How can a binder grip a surface where acidic side chains lie beside exposed hydrophobic ones, across a helix, strands and a loop? That is the problem posed by this site on a DUF4177 domain-containing protein from Roseobacteraceae. All structures and binding outcomes here are computed, not measured.

The target sequence is: MKMFEHEVLTFDVGSRKGAAEMENTLREWGAMGWEVVSAVPHNAKPQGFLVFMKRETIKGHDASEEAA

The starting binder, a helical miniprotein of 90 residues, is: DEELERKFKNFLRIIKSDYRDLVRRIKRAKSEEDAKEYLKKGRERMLEAFNFFKSRGYVKEDQFTEEDIDKLIEKLSKLKEEVFKEREKS

The predicted pose of the binder on its target:
């Protein structure tokens, strides 16, 4: 049974700088093993997004099998 | 500069997520040996993030060091001791 941790990132993409920040942040989180589940418009920010991220939780005995 | 500050905050957010994951794993661990393994792997995960961001220049030595990771792991080790000490009383 796989178990996941989740984080919700908030981005403001109302500028070229903000959009670049979102792209770079997602790339860095991806390098740490986080996957985008979905992105939705932020209901309190007109050009904002909530991005739902997941990553498999730390495994005990079986973690070495997946290291390859 | 402002971009570097955002990079550092992103790194801290990832470390905080690692910490929260470990808290949950320790509290739900079936045994103290499992919790010790989670701490070992969690420390390695935090180090991986630290080395990644440090190598890119996003984390400076006056902002965060490996010693800060060791302090976080020490706090979690004390939590582990509390969790399993309490289970023995029950």
């Amino acid at each position: 049974m796989k178990m996941f941790e989740h984080e919700v990132l908030t981005f403001d993409v109302g500028s070229r700088k903000g959009a670049a920040e979102m792209e770079n942040t997602l790339r860095e989180w991806g390098a740490m093993g986080w996957e985008v589940v979905s992105a939705v418009p932020h209901n309190a920010k007109p050009q904002g997004f909530l991005v739902f991220m997941k990553r498999e939780t730390i495994k005990g005995h079986d973690a070495s099998e997946e290291a390859a | 500069d402002e971009e570097l500050e955002r990079k550092f905050k992103n790194f801290l957010r990832i470390i905080k997520s690692d910490y929260r994951d470990l808290v949950r794993r320790i509290k739900r661990a079936k045994s103290e040996e499992d919790a010790k393994e989670y701490l070992k792997k969690g420390r390695e995960r935090m180090l991986e993030a630290f080395n990644f961001f440090k190598s890119r220049g996003y984390v400076k030595e006056d902002q965060f060091t490996e010693e800060d990771i060791d302090k976080l792991i020490e706090k979690l080790s004390k939590l582990k001791e509390e969790v399993f000490k309490e289970r023995e009383k029950s």

Every substitution is made in the binder, starting from the working design, which is the best one so far.

What follows from Arg6→Gln and Phe52→Leu? Arg6, on helix 1, forms a salt bridge with target Glu21, while Phe52, on helix 2, rests against target Ala31 and Met32. The modelled interface deteriorates. Gln6 keeps contact without the charge pairing, and Leu52 only grazes the hydrophobic pair. Either loss could be responsible.

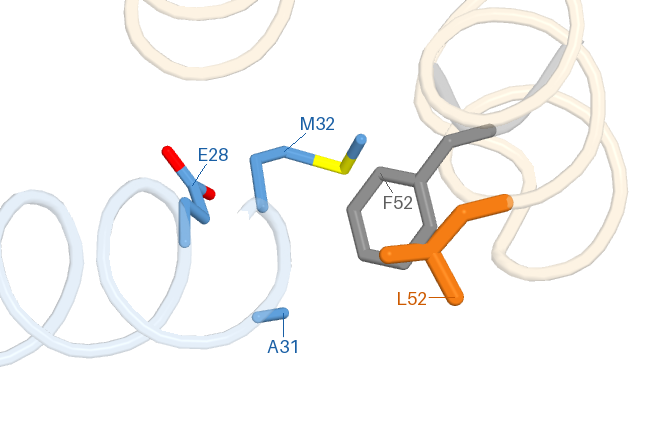
Phe52→Leu beside target Glu28, Ala31 and Met32, with the old side chain gray, the new one orange and target residues blue. Throughout, dashed lines are the polar contacts of just the one model drawn; the text goes by what most predictions agree on, which may be fewer bonds.

How do Arg6→Thr and Phe52→Met fare at those same contacts? They give a predicted loss. The binder cannot be placed reliably, so the cause is uncertain, although both designs remove the same charge and aromatic ring.

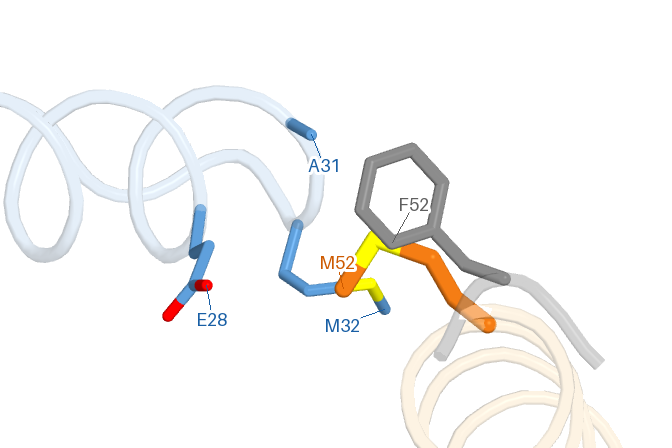
Phe52→Met beside target Glu28, Ala31 and Met32.

What if helix 1 takes Ile14→Thr, Ser17→Gln and Arg24→Ala? Ile14 lies against target Trp29 and Met32, Ser17 hydrogen-bonds to target Glu7 and touches target Trp34, and Arg24 pairs with target Glu5. The predicted loss is large, and no dependable binding arrangement emerges. Reduced hydrophobicity, crowding and a missing salt bridge are all plausible causes.

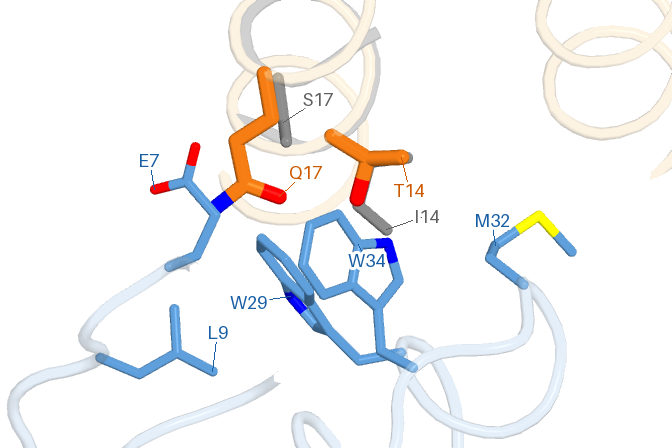
Ser17→Gln and Ile14→Thr, laid onto the earlier design's pose, near target Glu7, Trp29, Met32 and Trp34.

What do Lys7→Tyr and Tyr38→Leu do? Lys7 forms a salt bridge with target Glu28, and Tyr38, on helix 2, lies along the target loop at Lys59 and Gly60. The pair is predicted to be deleterious. Without a trustworthy model of the complex, neither substitution can be singled out.

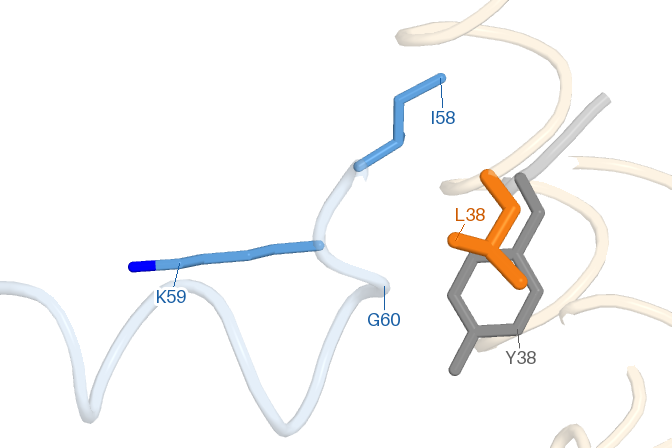
Tyr38→Leu near target Ile58, Lys59 and Gly60.

What comes of Asn10→Thr with Lys75→Glu? Asn10 hydrogen-bonds to target Glu28 and Trp29, whereas Lys75, on helix 3, has no lasting target contact. The modelled interface improves, and both substitutions enter the working design. Thr10 rests against target Trp29, and binder Tyr38 gains contact with target Ile58. Threonine's methyl group may suit the indole ring, though the charge reversal could also contribute.

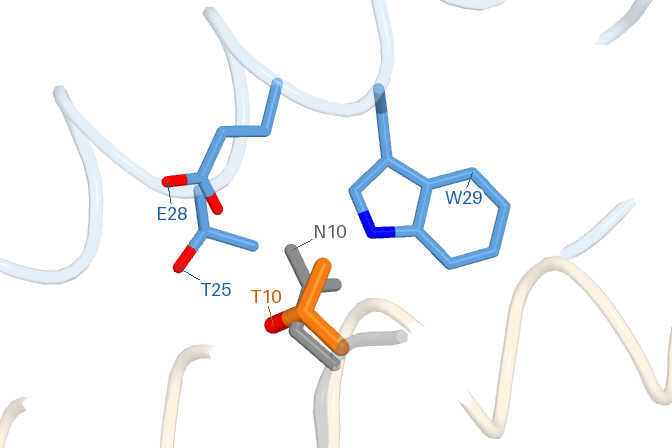
Asn10→Thr beside target Thr25, Glu28 and Trp29.

How does Arg25→Tyr fare, late in helix 1, where arginine hydrogen-bonds to the backbone of target Ile58? It brings a large predicted loss. Tyr25 hydrogen-bonds to target Glu5 and touches target Thr57 and Ile58. Meanwhile, binder Ser17 loses target Trp34, and binder Leu22 and Tyr38 lose target Ile58. The ring may disturb its surroundings, but the contacts alone do not explain so large an effect.

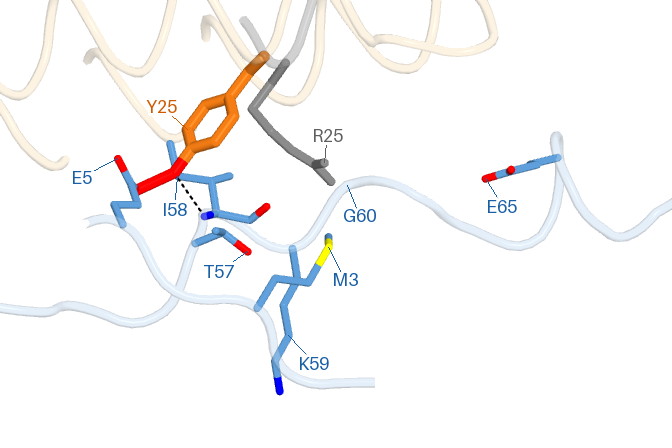
Arg25→Tyr among target Glu5, Thr57, Ile58 and Lys59.

What about Glu3→Lys, Arg25→His and Asp34→Asn? Besides the Arg25 backbone bond, the contacts involved are faint: Glu3 brushes target Asn24, and Asp34 brushes target His61. The modelled interface deteriorates. Lys3 finds no stable partner, His25 hydrogen-bonds to target Thr57, and Asn34 settles against target His61. Losing the backbone bond may matter, but its effect is not isolated.

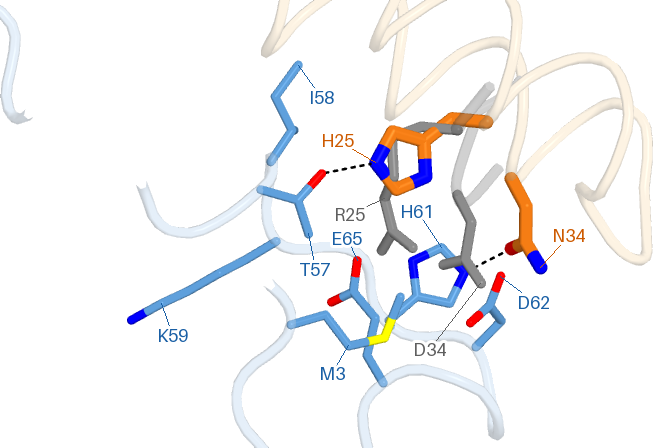
Arg25→His and Asp34→Asn near target Thr57, Ile58 and His61.

What does Phe52→Tyr do to the ring covering target Ala31 and Met32? It is predicted to be neutral and is not kept. Tyr52 covers the same residues, suggesting that the ring supplies the contact and the hydroxyl adds little.

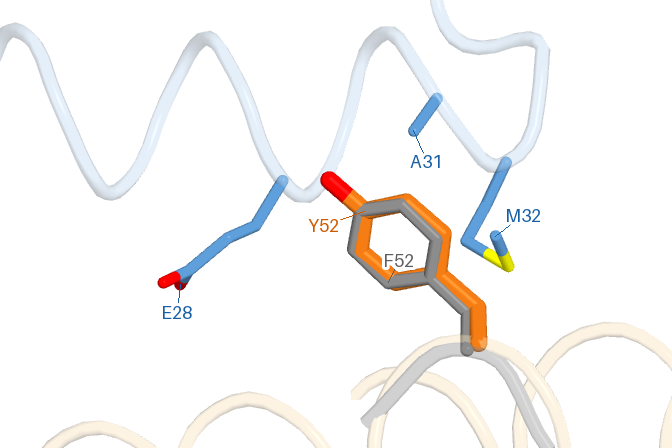
Phe52→Tyr beside target Glu28, Ala31 and Met32.

How do Ile14→Phe, Ser17→Ala and Lys41→Arg act together? Ile14 sits on target Trp29 and Met32, Ser17 bonds to target Glu7, and Lys41 touches target Ile58 while bonding to the backbone of target Lys59. The modelled interface deteriorates sharply. Phe14 additionally reaches target Trp34, but Ala17 cannot make serine's hydrogen bond, and Arg41 retains only the backbone bond. Those losses, or excess bulk at position 14, may outweigh the added contact.

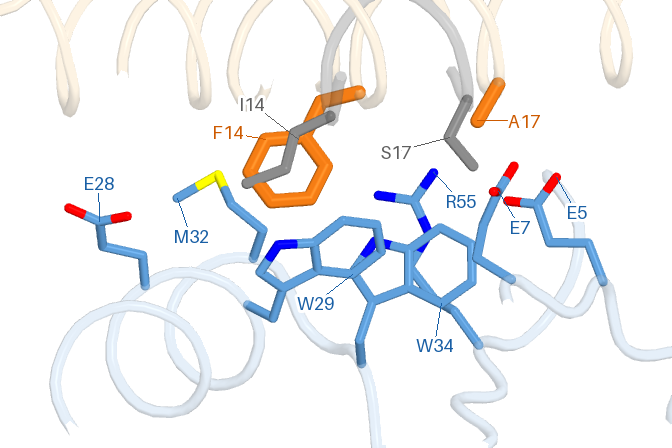
Ile14→Phe and Ser17→Ala near target Glu7, Trp29, Met32 and Trp34.

What follows from Asp21→Asn on helix 1? Asp21 touches target Glu5 and Thr57 and hydrogen-bonds to the backbone of target Ile58. The result is a predicted gain, and Asn21 joins the working design. The amide hydrogen-bonds to target Glu5, probably relieving repulsion between two carboxylates. Binder Ser17, Leu22 and Tyr38 lose the same contacts as with Arg25→Tyr, so those contacts seem dispensable.

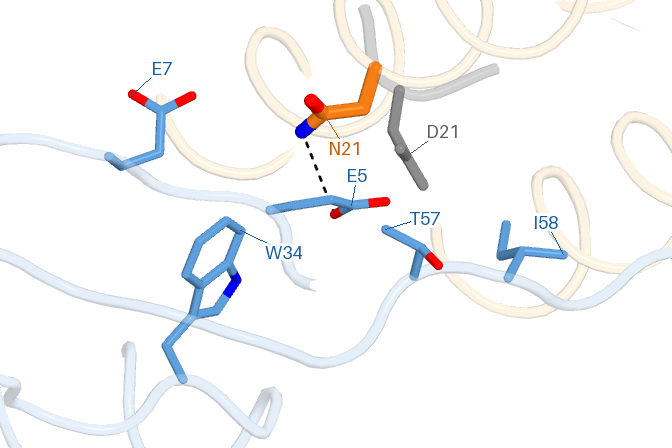
Asp21→Asn near target Glu5, Thr57 and Ile58.

What does Arg45→Ile do on helix 2? Arg45 pairs with target Glu5, bonds to the backbone of target Glu56, and lies against target Ile58 and the similarly charged target Arg55. The substitution is predicted to be deleterious. Of those partners, Ile45 keeps only Ile58. The lost polar interactions apparently outweigh both reduced repulsion and new packing elsewhere.

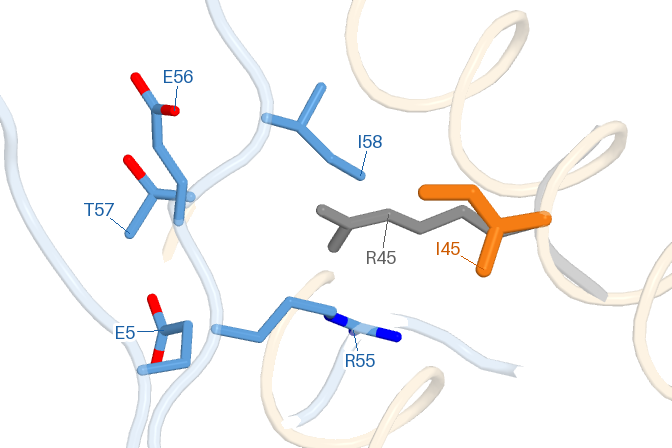
Arg45→Ile beside target Glu5, Arg55, Glu56 and Ile58.

How does Arg25→Tyr fare alongside Lys27→Arg? Arg25 now bonds to target Thr57 and the backbone of target Ile58, while Lys27 has no regular target partner. The modelled interface holds about level, and neither is kept. Tyr25 bonds to target Glu5, perhaps offsetting the contacts that binder Tyr38 and Lys41 lose with target Gly60 and Lys59.

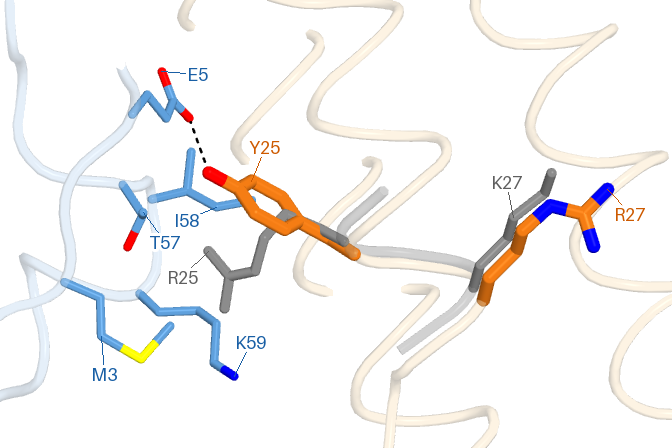
Arg25→Tyr and Lys27→Arg with target Glu5, Thr57 and Ile58.

What happens with Thr10→Pro and Arg13→Tyr? Thr10 now only skims target Thr25, Glu28 and Trp29. Arg13 pairs with target Glu7, bonds to the backbone of target Val8 and leans on target Trp29. A large predicted loss follows, with no reliable placement of the binder. Proline may distort helix 1, and tyrosine cannot reproduce the salt bridge.

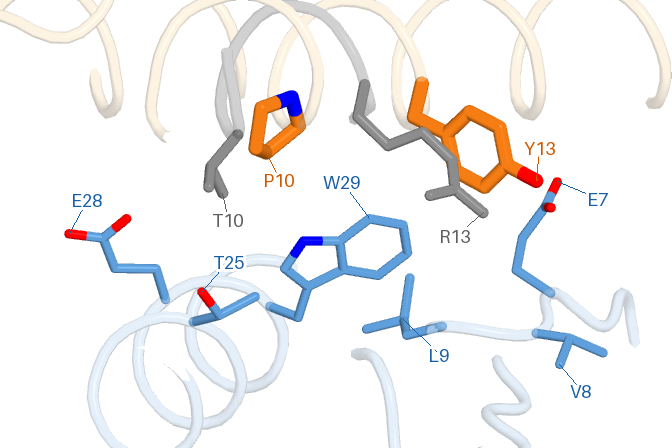
Arg13→Tyr and Thr10→Pro near target Glu7, Val8, Glu28 and Trp29.

What if Lys16→Glu accompanies Arg25→Tyr and Lys27→Arg? Of the original residues, only Arg25 consistently touches the target, at Thr57 and Ile58. The combination is predicted to be neutral and is set aside. Tyr25 again gains target Glu5 as other loop contacts are lost. Glu16 and Arg27 make no lasting contact, which probably explains their small influence.

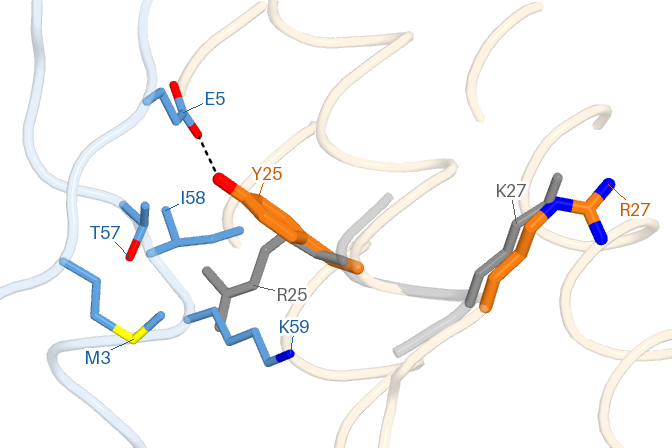
Arg25→Tyr and Lys27→Arg with target Glu5, Thr57, Ile58 and Lys59.

With binder Asn21 in place, what does Phe52→Tyr do over target Ala31 and Met32? The prediction is essentially unchanged, so Phe52 stays. Tyr52 preserves both contacts, and binder Ala49 also meets target Met32. Either ring seems to suit this patch.

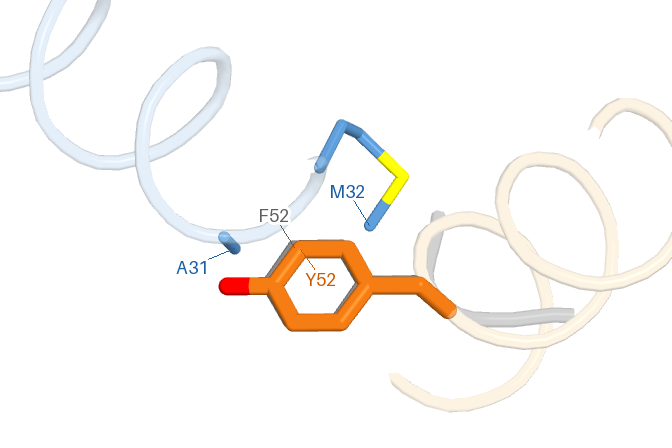
Phe52→Tyr against target Ala31 and Met32.

How does Arg25→Tyr alone now fare, replacing the bonds to target Thr57 and Ile58? There is no clear predicted gain or loss, and the working design stands. Tyr25 bonds to target Glu5 and lies along the loop, while binder Tyr38 and Lys41 each give up a loop contact. Only Asp21→Asn separates this design from the one where tyrosine fared badly, suggesting that the ring's effect depends on its neighbor one helical turn away.

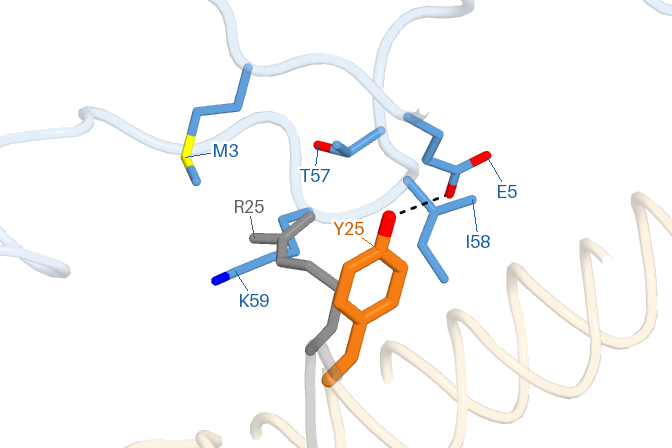
Arg25→Tyr beside target Glu5, Thr57, Ile58 and Lys59.

What does Glu37→Tyr bring to helix 2, where glutamate grazes target Lys59, Gly60 and His61? It is predicted to be neutral and is not retained. Tyr37 rests on target His61, but binder Tyr38 and Lys41 lose their contacts with target Lys59, plausibly an even trade.

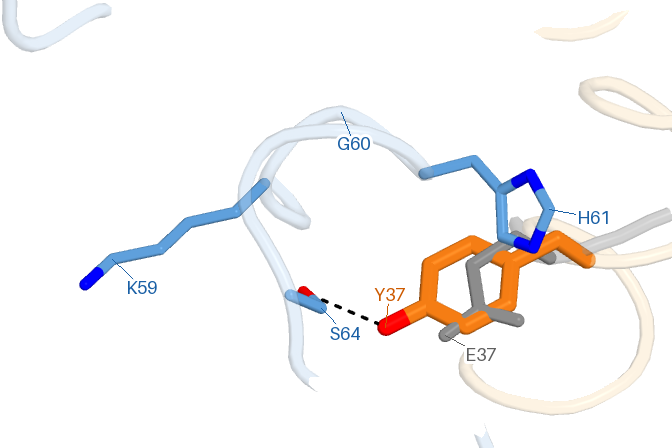
Glu37→Tyr near target Lys59, Gly60 and His61.

What results from Ile14→His, Arg20→Asp and Glu48→Ser? Ile14 nestles against target Trp29 and Met32, while Arg20 and Glu48 lightly contact target Glu7 and Met32, respectively. The set is predicted to be strongly deleterious, and the binder's position becomes uncertain. Histidine may be too polar for the hydrophobic patch, and aspartate may repel target Glu7.

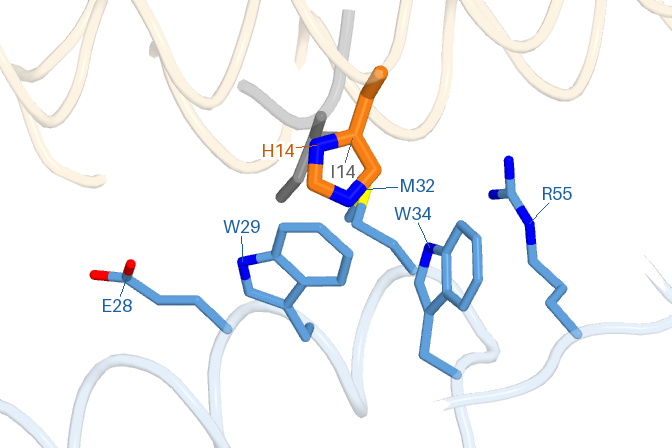
Ile14→His near target Trp29, Met32 and Trp34.

How do Lys7→Ala, Arg25→Tyr and Glu37→Tyr combine? Lys7 pairs with target Glu28, Arg25 bonds to target Thr57 and Ile58, and Glu37 skims the target loop. The modelled interface improves, and all three are kept. Tyr25 bonds to both target Glu5 and the backbone of target Ile58, and Tyr37 covers target Gly60 and His61, although binder Lys41 loses its backbone bond. Ala7 scarcely reaches target Glu28, while binder Glu3 and Arg6 gain contact with target Asn24. Each tyrosine alone is neutral in this background, so the gain may come from Ala7, from the tyrosines together, or from all three.

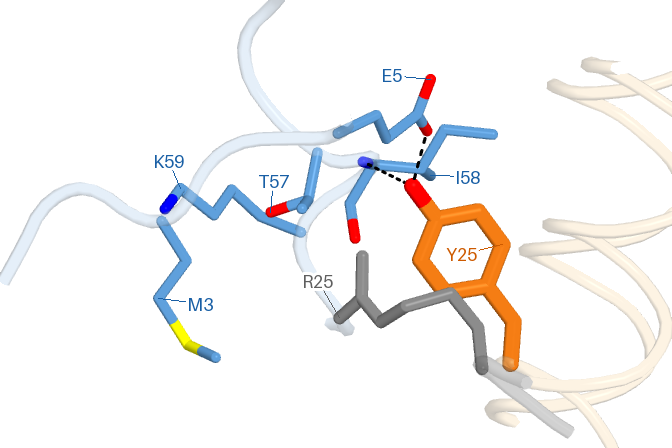
Arg25→Tyr with target Met3, Glu5, Thr57, Ile58 and Lys59.

This design is the best overall, with a large predicted gain over the start and a confidently modelled interface. It carries Lys7→Ala, Asn10→Thr, Asp21→Asn, Arg25→Tyr, Glu37→Tyr and Lys75→Glu.

Its sequence is: DEELERAFKTFLRIIKSDYRNLVRYIKRAKSEEDAKYYLKKGRERMLEAFNFFKSRGYVKEDQFTEEDIDKLIEELSKLKEEVFKEREKS

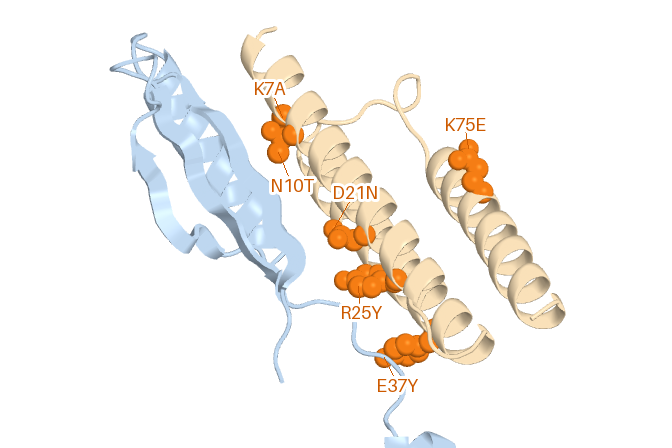
The whole final complex, with the target pale blue, the binder pale orange and side chains that differ from the start as orange spheres.

What, then, does this target want? The predictions favor a first helix that meets its acidic residues with positive charges and hydrogen-bond donors: binder Arg13, Ser17 and Arg20 at target Glu7, binder Arg6 by target Glu21 and Glu28, and a neutral amide at binder position 21 beside target Glu5. Binder Asp18 pairs with target Arg55, and binder Arg45 links target Glu5 to the backbone of target Glu56.

On the target's hydrophobic patch of Trp29, Ala31 and Met32, the favored binder has Ile14 and an aromatic ring at position 52. Along the target loop it has Tyr25, Tyr37 and Tyr38, in the company of Ala7 and Asn21.

The clearest things to avoid are an acid at position 21, especially with Tyr25, and trading Arg45's polar contacts for isoleucine. The predictions also disfavor designs that replace Arg6, Arg13, Ile14 or Ser17, remove the ring at 38 or 52, or put proline in helix 1, though that evidence comes only from combined substitutions.